The starting design was a 94-residue minibinder that lay with its second and third helices against a helical face of the target, the dimerisation/phosphoacceptor domain-containing protein of a signal transduction histidine kinase from an Acidobacteriota bacterium. All structures here were computed, and every verdict on binding came from a prediction about the interface, not from a measurement.

Target sequence: MDFDFREARNSLHQLNNKIAQILAYAELLQMSLTNEKQKERIKLVIAGALESREITAKLMRDMPKVGPTQEA

Starting design: SEEEEEEEDEEEEDEYGRYLRELKRRIERIFRKILKKKEEENEEEDEETRKRRERLIEHLYRRFLYFAEEEDYESEEQVDDFAQLVKDVLESVL

Predicted complex (target, then binder):
């Protein structure tokens, strides 16, 4: 079974979308929080989401590009 | 001379940029719609509350652009999926 880089890149796009969703809702909560403990916790969630995005970005850069079905 | 080169290939090679530009336009349109709707619904809102909401929405706009600009969108489906996410998040704020 050959590895499908097109499918892998599409999965990373889906993962990036979920990370973006998590970050967006976390920042919405951050803007409304007043409790200092909750503020600290949401900061860690936001940092985790941003670090996850950095990991996926590196994976996408290191992965062979598939692009359109035409050659480059 | 058998057709030295076609500039149409350059347009096809810019396909990633085309998808990204399309997505950015859809995101901007979504955000403009939400801001206008909120201004109409909250005309009697004080200025401080309105500015706070505007800052939040603007911050989210920059975050979604950040995510979009870090991606190589390869199909309309990928563009649609991200645009729908943006819509869902903003509608939940309302």
């Amino acid at each position: 079974m050959d590895f499908d880089f097109r499918e892998a890149r599409n999965s990373l796009h889906q993962l990036n979308n979920k990370i973006a969703q998590i970050l967006a809702y976390a920042e919405l909560l951050q803007m409304s929080l007043t409790n200092e403990k909750q503020k600290e916790r949401i900061k860690l969630v936001i940092a985790g989401a941003l670090e996850s995005r950095e990991i996926t970005a590196k994976l996408m850069r290191d992965m062979p590009k598939v692009g359109p079905t035409q050659e480059a | 001379s058998e057709e030295e080169e076609e500039e149409e290939d350059e347009e096809e090679e810019d396909e990633y940029g085309r998808y990204l530009r399309e997505l950015k336009r859809r995101i901007e349109r979504i955000f403009r719609k939400i801001l206008k709707k909120k201004e109409e619904e909250n005309e009697e809102e004080d200025e401080e509350t309105r500015k706070r909401r505007e800052r939040l929405i603007e911050h989210l706009y920059r975050r979604f652009l950040y995510f979009a600009e870090e991606e190589d969108y390869e199909s309309e489906e990928q563009v649609d999926d991200f645009a729908q996410l943006v819509k869902d998040v903003l509608e939940s704020v309302l």

From helix 2 of the binder, L56, L60, F64 and F67 covered a largely nonpolar strip of the target that included A20, L23, A24, L28 and M31, while H59 and R63 met the target's E27. From helix 3, L85, V89, S92 and V93 lay along target residues N17, Q21, A24, Y25 and L28. The acidic loop between these helices, carrying E71, D72 and E74, faced the target's R9, H13, N16, R53 and K65, and the binder's Q78 hydrogen-bonded to target N10. This design served as the initial reference, and each variant was made from, and compared with, the reference of the moment.

The swap F64Q, in helix 2, was predicted to be severely damaging. The phenylalanine had rested against the target's A24, and with glutamine the binder could not be placed reliably. Alanine offers a small nonpolar surface, and a polar amide was probably a poor substitute for the ring that covered it.

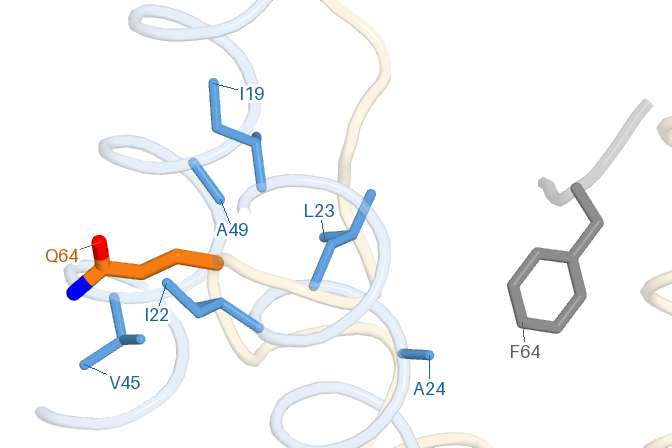
F64Q overlaid on the reference pose near target L23 and A24, with the old side chain in gray, the new one in orange and target residues in blue. These views use one predicted model apiece and draw its polar contacts as dashes; the discussion ignores those that don't recur across predictions.

With H59A, also in helix 2, predicted affinity fell. The histidine had lain against the target's E27 and hydrogen-bonded to it, whereas alanine made no lasting contact. Other contacts went too, including the salt bridge from binder D72 to target R9. A methyl group presumably lacked both the reach and the polarity to engage E27.

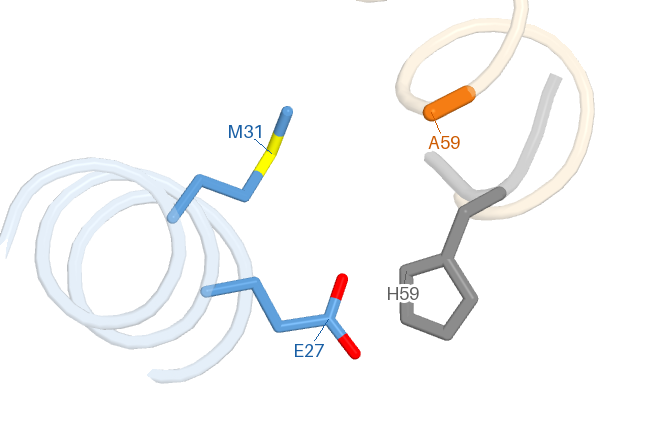
H59A beside target E27 and M31.

A variant combining F67Y, E71S and D88R underperformed in silico. Tyrosine in helix 2 kept the contacts with target A20, L23 and R53 but not I19. In the loop, serine only grazed H13 and N16, giving up the glutamate's hydrogen bonds to them and its salt bridge to R53. Position 88, in helix 3, stayed marginal to target Y25. The shortened loop residue was a plausible cause, although the swaps were not separated here.

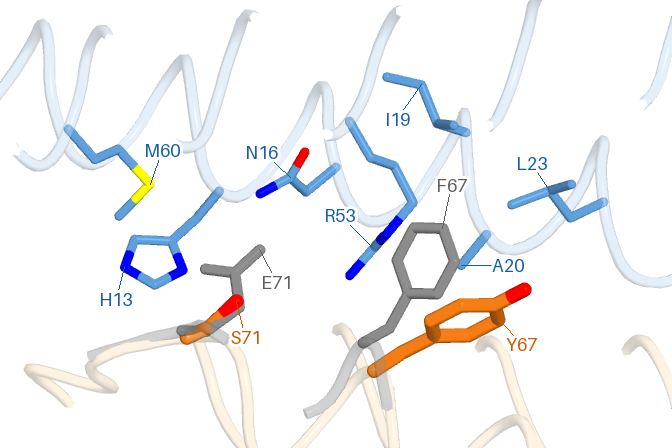
F67Y and E71S among target H13, N16, A20, L23 and R53.

L56Q, in helix 2, was predicted to be advantageous. Leucine had touched the target's L28 and M31; glutamine retained M31, which the binder's H59 now reached as well. A polar side chain may suit this edge of the nonpolar strip, but several contacts were lost and the gain had no clear structural explanation. The variant became the reference.

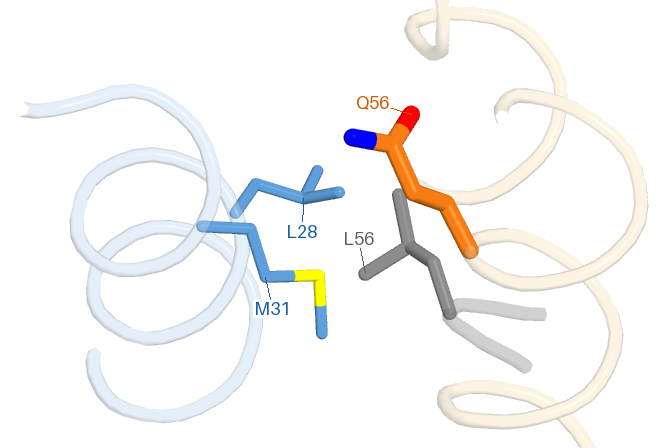
L56Q next to target L28 and M31.

Predicted affinity dropped steeply with L60K, one turn further along the helix. Leucine had bridged the target's A24 and L28, and the lysine variant yielded no trustworthy model of the complex. Burying a charge against these nonpolar residues would be costly, which may account for the result.

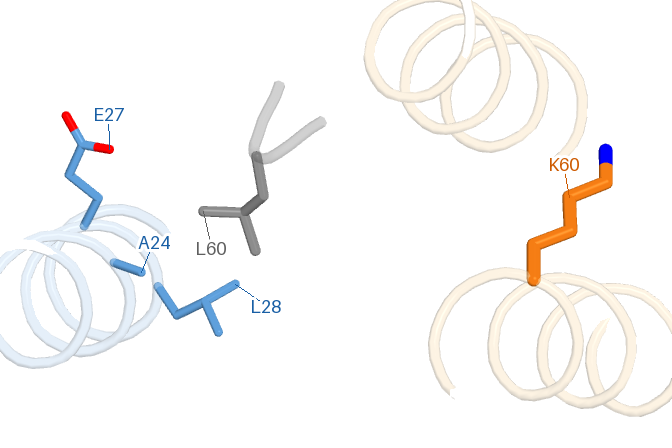
L60K superimposed on the reference pose, with target A24, E27 and L28.

V89I, in helix 3, was predicted to be strongly deleterious. Isoleucine touched the same target residues as valine, A24 and Y25, while elsewhere binder H59 lost M31 and binder D72 lost its salt bridge to K65. The extra carbon may have crowded a snug site, though the local contacts did not explain so large an effect.

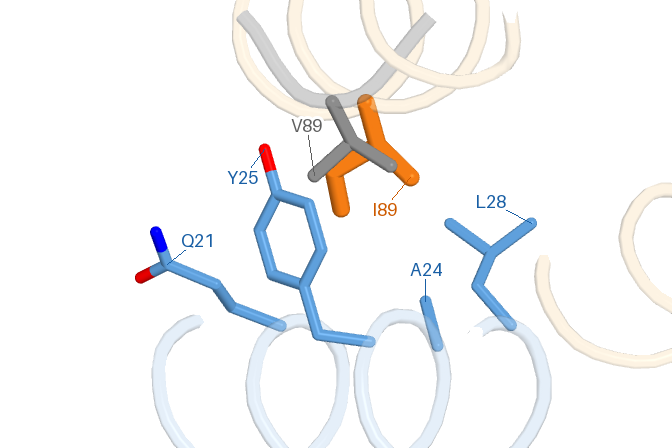
V89I facing target Q21, A24, Y25 and L28.

Together, Q56R, E70D and L85G underperformed by a wide margin in silico. In helix 2, arginine touched target L28 and M31, and aspartate preserved the salt bridge that E70 made to R53 in the reference. In helix 3, glycine gave up leucine's packing against N17 and Q21, and the binder settled in a different position. Glycine removes a side chain and tends to destabilise helices, making it the likeliest cause, though not an isolated one.

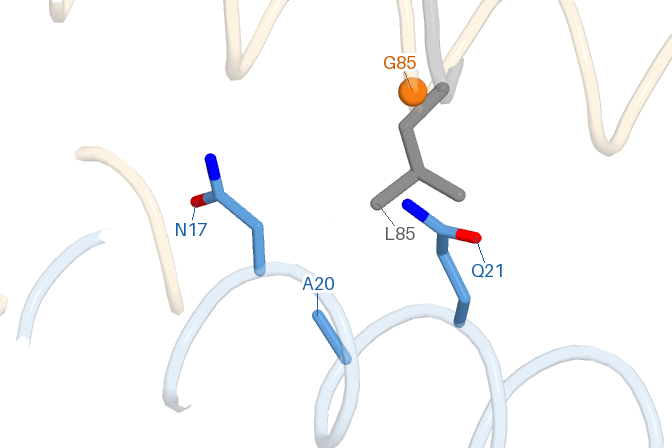
L85G opposite target N17, A20 and Q21.

The swap Y16R, in helix 1 of the binder, lowered predicted affinity. Tyrosine had only brushed the target's G67, and arginine found no steady partner. A positive charge near the target's K65 may have been unfavorable, but the contacts themselves offered little explanation.

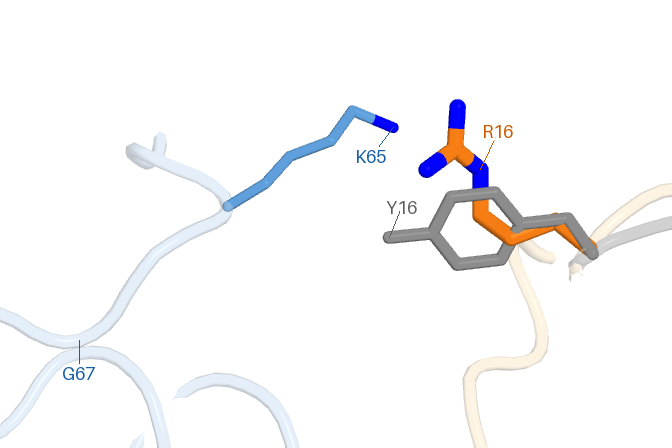
Y16R near target K65 and G67.

The combination of F67L, D72E and F82Y outperformed the reference in silico. Leucine kept the helix 2 contacts with target A20, L23 and R53 and added a backbone hydrogen bond to R53. In the loop, glutamate formed salt bridges to both R9 and K65, where the reference's aspartate had bridged to K65 alone, perhaps because of its longer reach. Position 82, in helix 3, remained at the fringe of N17 and A20, and binder S92 gained a hydrogen bond to target Y25. No swap could be credited individually, and all three were carried into the new reference.

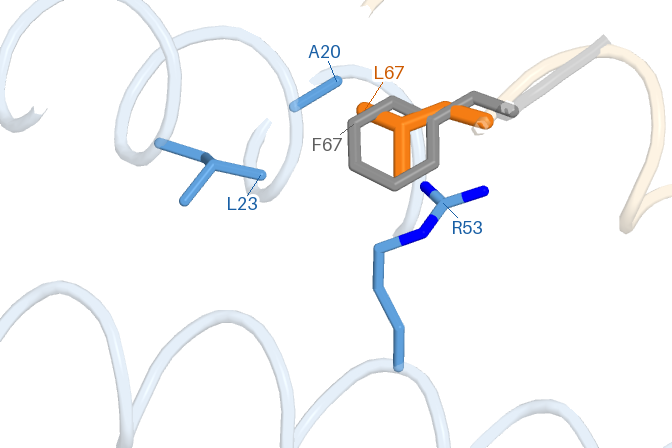
F67L against target A20, L23 and R53.

L60I, E74Y and D88V were jointly predicted to be highly damaging. No dependable pose emerged, so only the former contacts could be examined: L60 on target A24 and L28, the salt bridge from E74 to R9, and the faint approach of D88 to Y25. Either an altered branching pattern at position 60 or the loss of a loop charge could have been responsible.

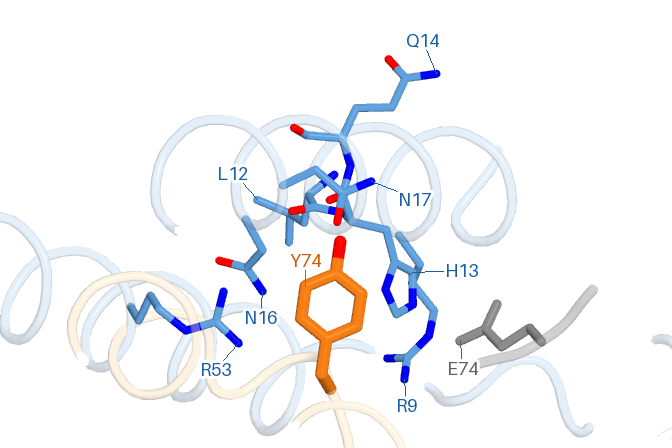
E74Y overlaid on the reference pose, with target R9, H13, N16 and R53.

Predicted affinity also fell sharply with E72Q, Q78H and S92A, and the binder's placement became uncertain. In the reference, E72 had paired with target R9 and K65, Q78 had hydrogen-bonded to N10 and H13, and S92 to Y25. The variant removed a charge, replaced an amide and deleted a hydroxyl, so it probably disturbed polar contacts at both ends of the interface, in unknown proportions.

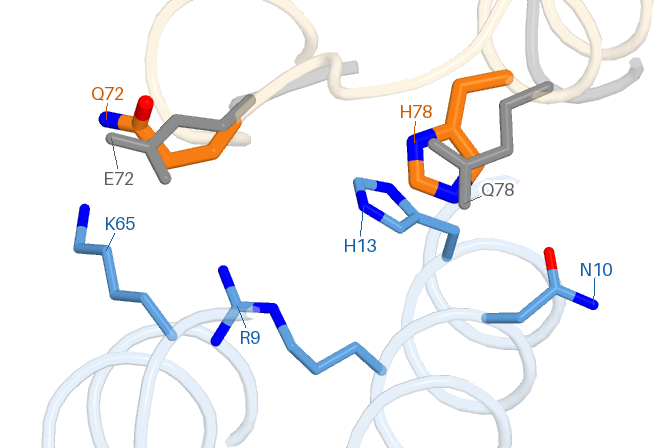
Q78H and E72Q laid over the reference pose, with target R9, N10, H13 and K65.

A variant carrying L60R, L85F and D88N was predicted to be very deleterious, and it too gave no credible docked structure. Arginine replaced the leucine that covered target A24 and L28, phenylalanine enlarged the residue facing N17 and Q21, and asparagine neutralised a peripheral aspartate. By analogy with L60K, the charge at position 60 may have been enough, but this was not isolated.

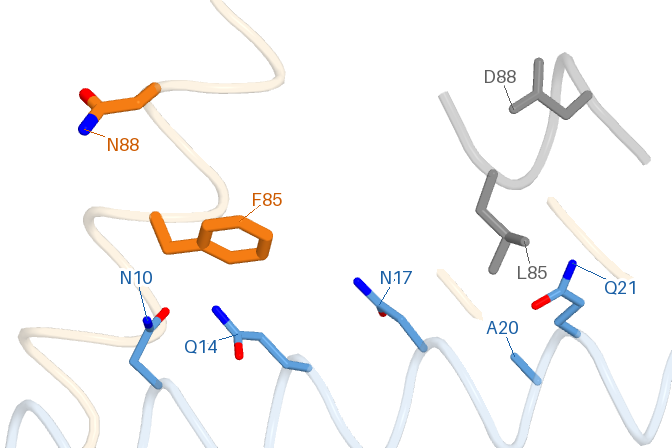
L85F and D88N superimposed on the reference pose, near target N17, A20 and Q21.

E15A, E71H and V89L together greatly underperformed in silico. Alanine in helix 1 gained a contact with target P68. Histidine in the loop hydrogen-bonded to N16 and R53 but lost H13 and the salt bridge, and neighboring E72 lost its bridge to K65. Leucine in helix 3 spread from Y25 onto Q21 and A24. The added packing did not rescue the variant; weaker charge pairing and excess bulk at position 89 were both consistent with earlier results.

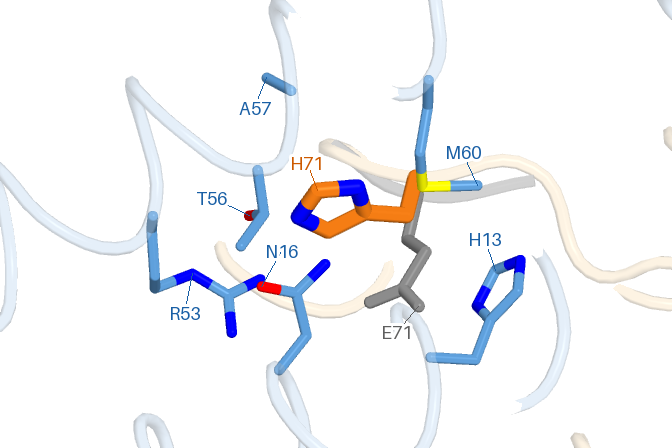
E71H with target H13, N16, R53 and A57.

V93Y, at the end of helix 3, was predicted to be damaging. Both residues touched the target's L28, so the contacts did not account for the decline. The large ring may have fitted there less well than a compact valine.

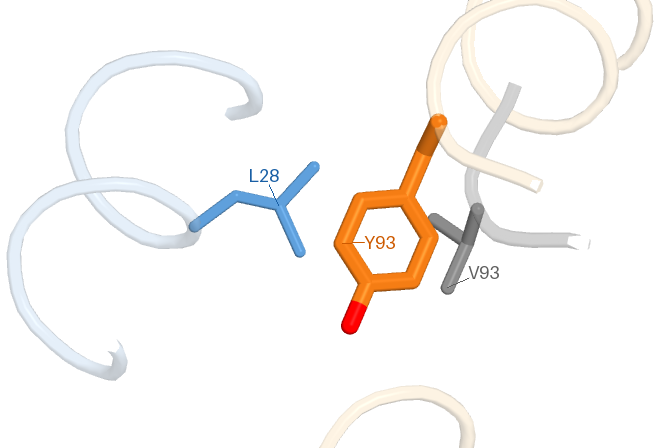
V93Y beside target L28.

Y16E was predicted to be neutral. The glutamate gave helix 1 a salt bridge to the target's K65, where tyrosine had no persistent contact, but binder E71 lost its bridge to target R53. The gain and loss may have cancelled, and the reference was kept.

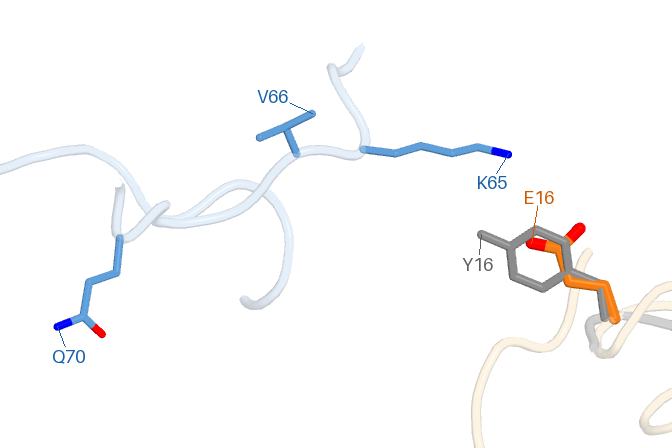
Y16E near target K65, V66 and Q70.

Predicted affinity was essentially unchanged by E12I. Neither side chain at this binder loop position held a contact with the target, which probably explained why exchanging an acid for a hydrophobic residue mattered so little. The swap was not retained.

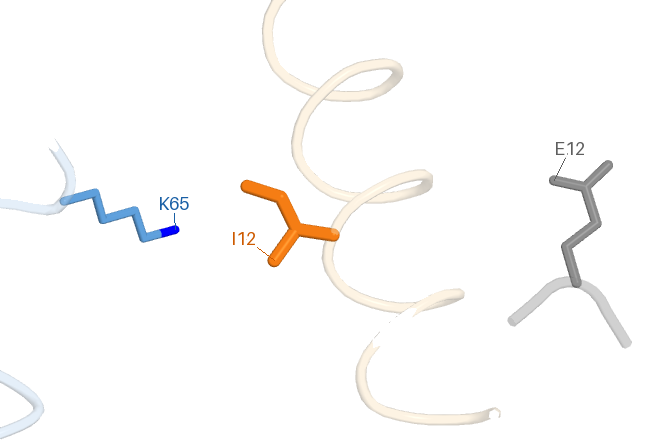
E12I near target K65, with the earlier binder laid onto the variant's pose.

On its own, D88R was predicted to be tolerated, and it was not carried forward. Like aspartate, arginine scarcely reached the target's Y25. This suggested that F67Y or E71S had caused the earlier decline in which D88R took part, although the reference had since changed.

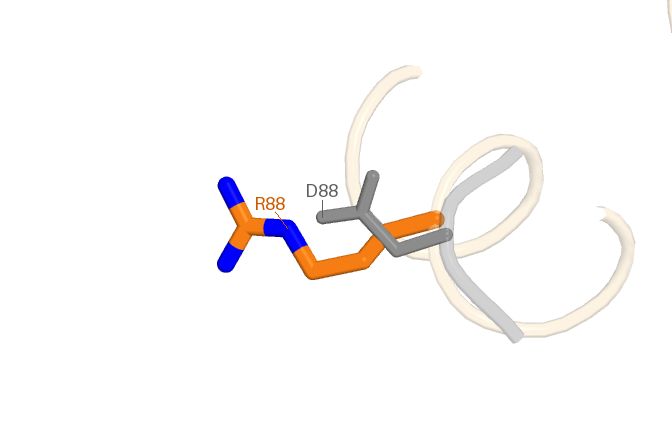
D88R, with no target residue close enough to be drawn.

Combining F64V, L67M and L85F produced a large fall in predicted affinity. Valine no longer held target A24, and methionine lost L23 and the backbone hydrogen bond to R53. Phenylalanine in helix 3 moved the contacts of position 85 from N17 and Q21 to A20, Q21 and A24. Thinner coverage by helix 2 was a likely cause, in keeping with F64Q, but the contributions could not be separated.

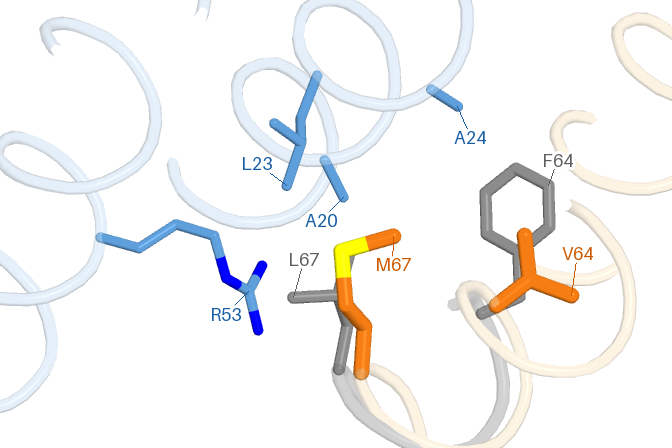
L67M and F64V over target A20, L23, A24 and R53.

The best design overall therefore carried L56Q, F67L, D72E and F82Y. It far outperformed the starting design in silico, and its interface was predicted with confidence.

Final design: SEEEEEEEDEEEEDEYGRYLRELKRRIERIFRKILKKKEEENEEEDEETRKRRERQIEHLYRRFLYLAEEEEYESEEQVDDYAQLVKDVLESVL

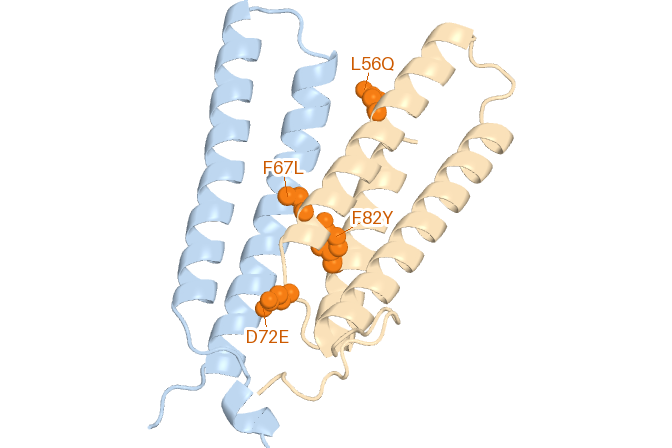
The final complex, with the target in pale blue, the binder in pale orange and the side chains that differ from the start as orange spheres.

For this target, the predictions favored a closely fitted nonpolar core: binder L60 over target A24 and L28, a large hydrophobic residue such as F64 at A24, and compact valines at positions 89 and 93 against Y25 and L28. Polar or charged replacements at 60 and 64, and larger ones at 89 and 93, were disfavored even as single swaps. Leucines at 67 and 85 were supported only by combined variants. At the rim, the predictions favored glutamine at 56 near target M31 and a hydrogen-bonding histidine at 59, which shared target E27 with binder R63.

The target's R9, R53 and K65 appeared to call for an acidic loop, here E71, E72 and E74, with binder Q78 and S92 supplying hydrogen bonds to target N10, H13 and Y25. Every variant that removed one of those acids underperformed in silico, though always alongside other swaps. Binder positions 12 and 88 appeared permissive, and position 16 accepted glutamate but not arginine. Added contacts alone did not guarantee higher predicted affinity, which was best with the core intact and the loop's charges paired.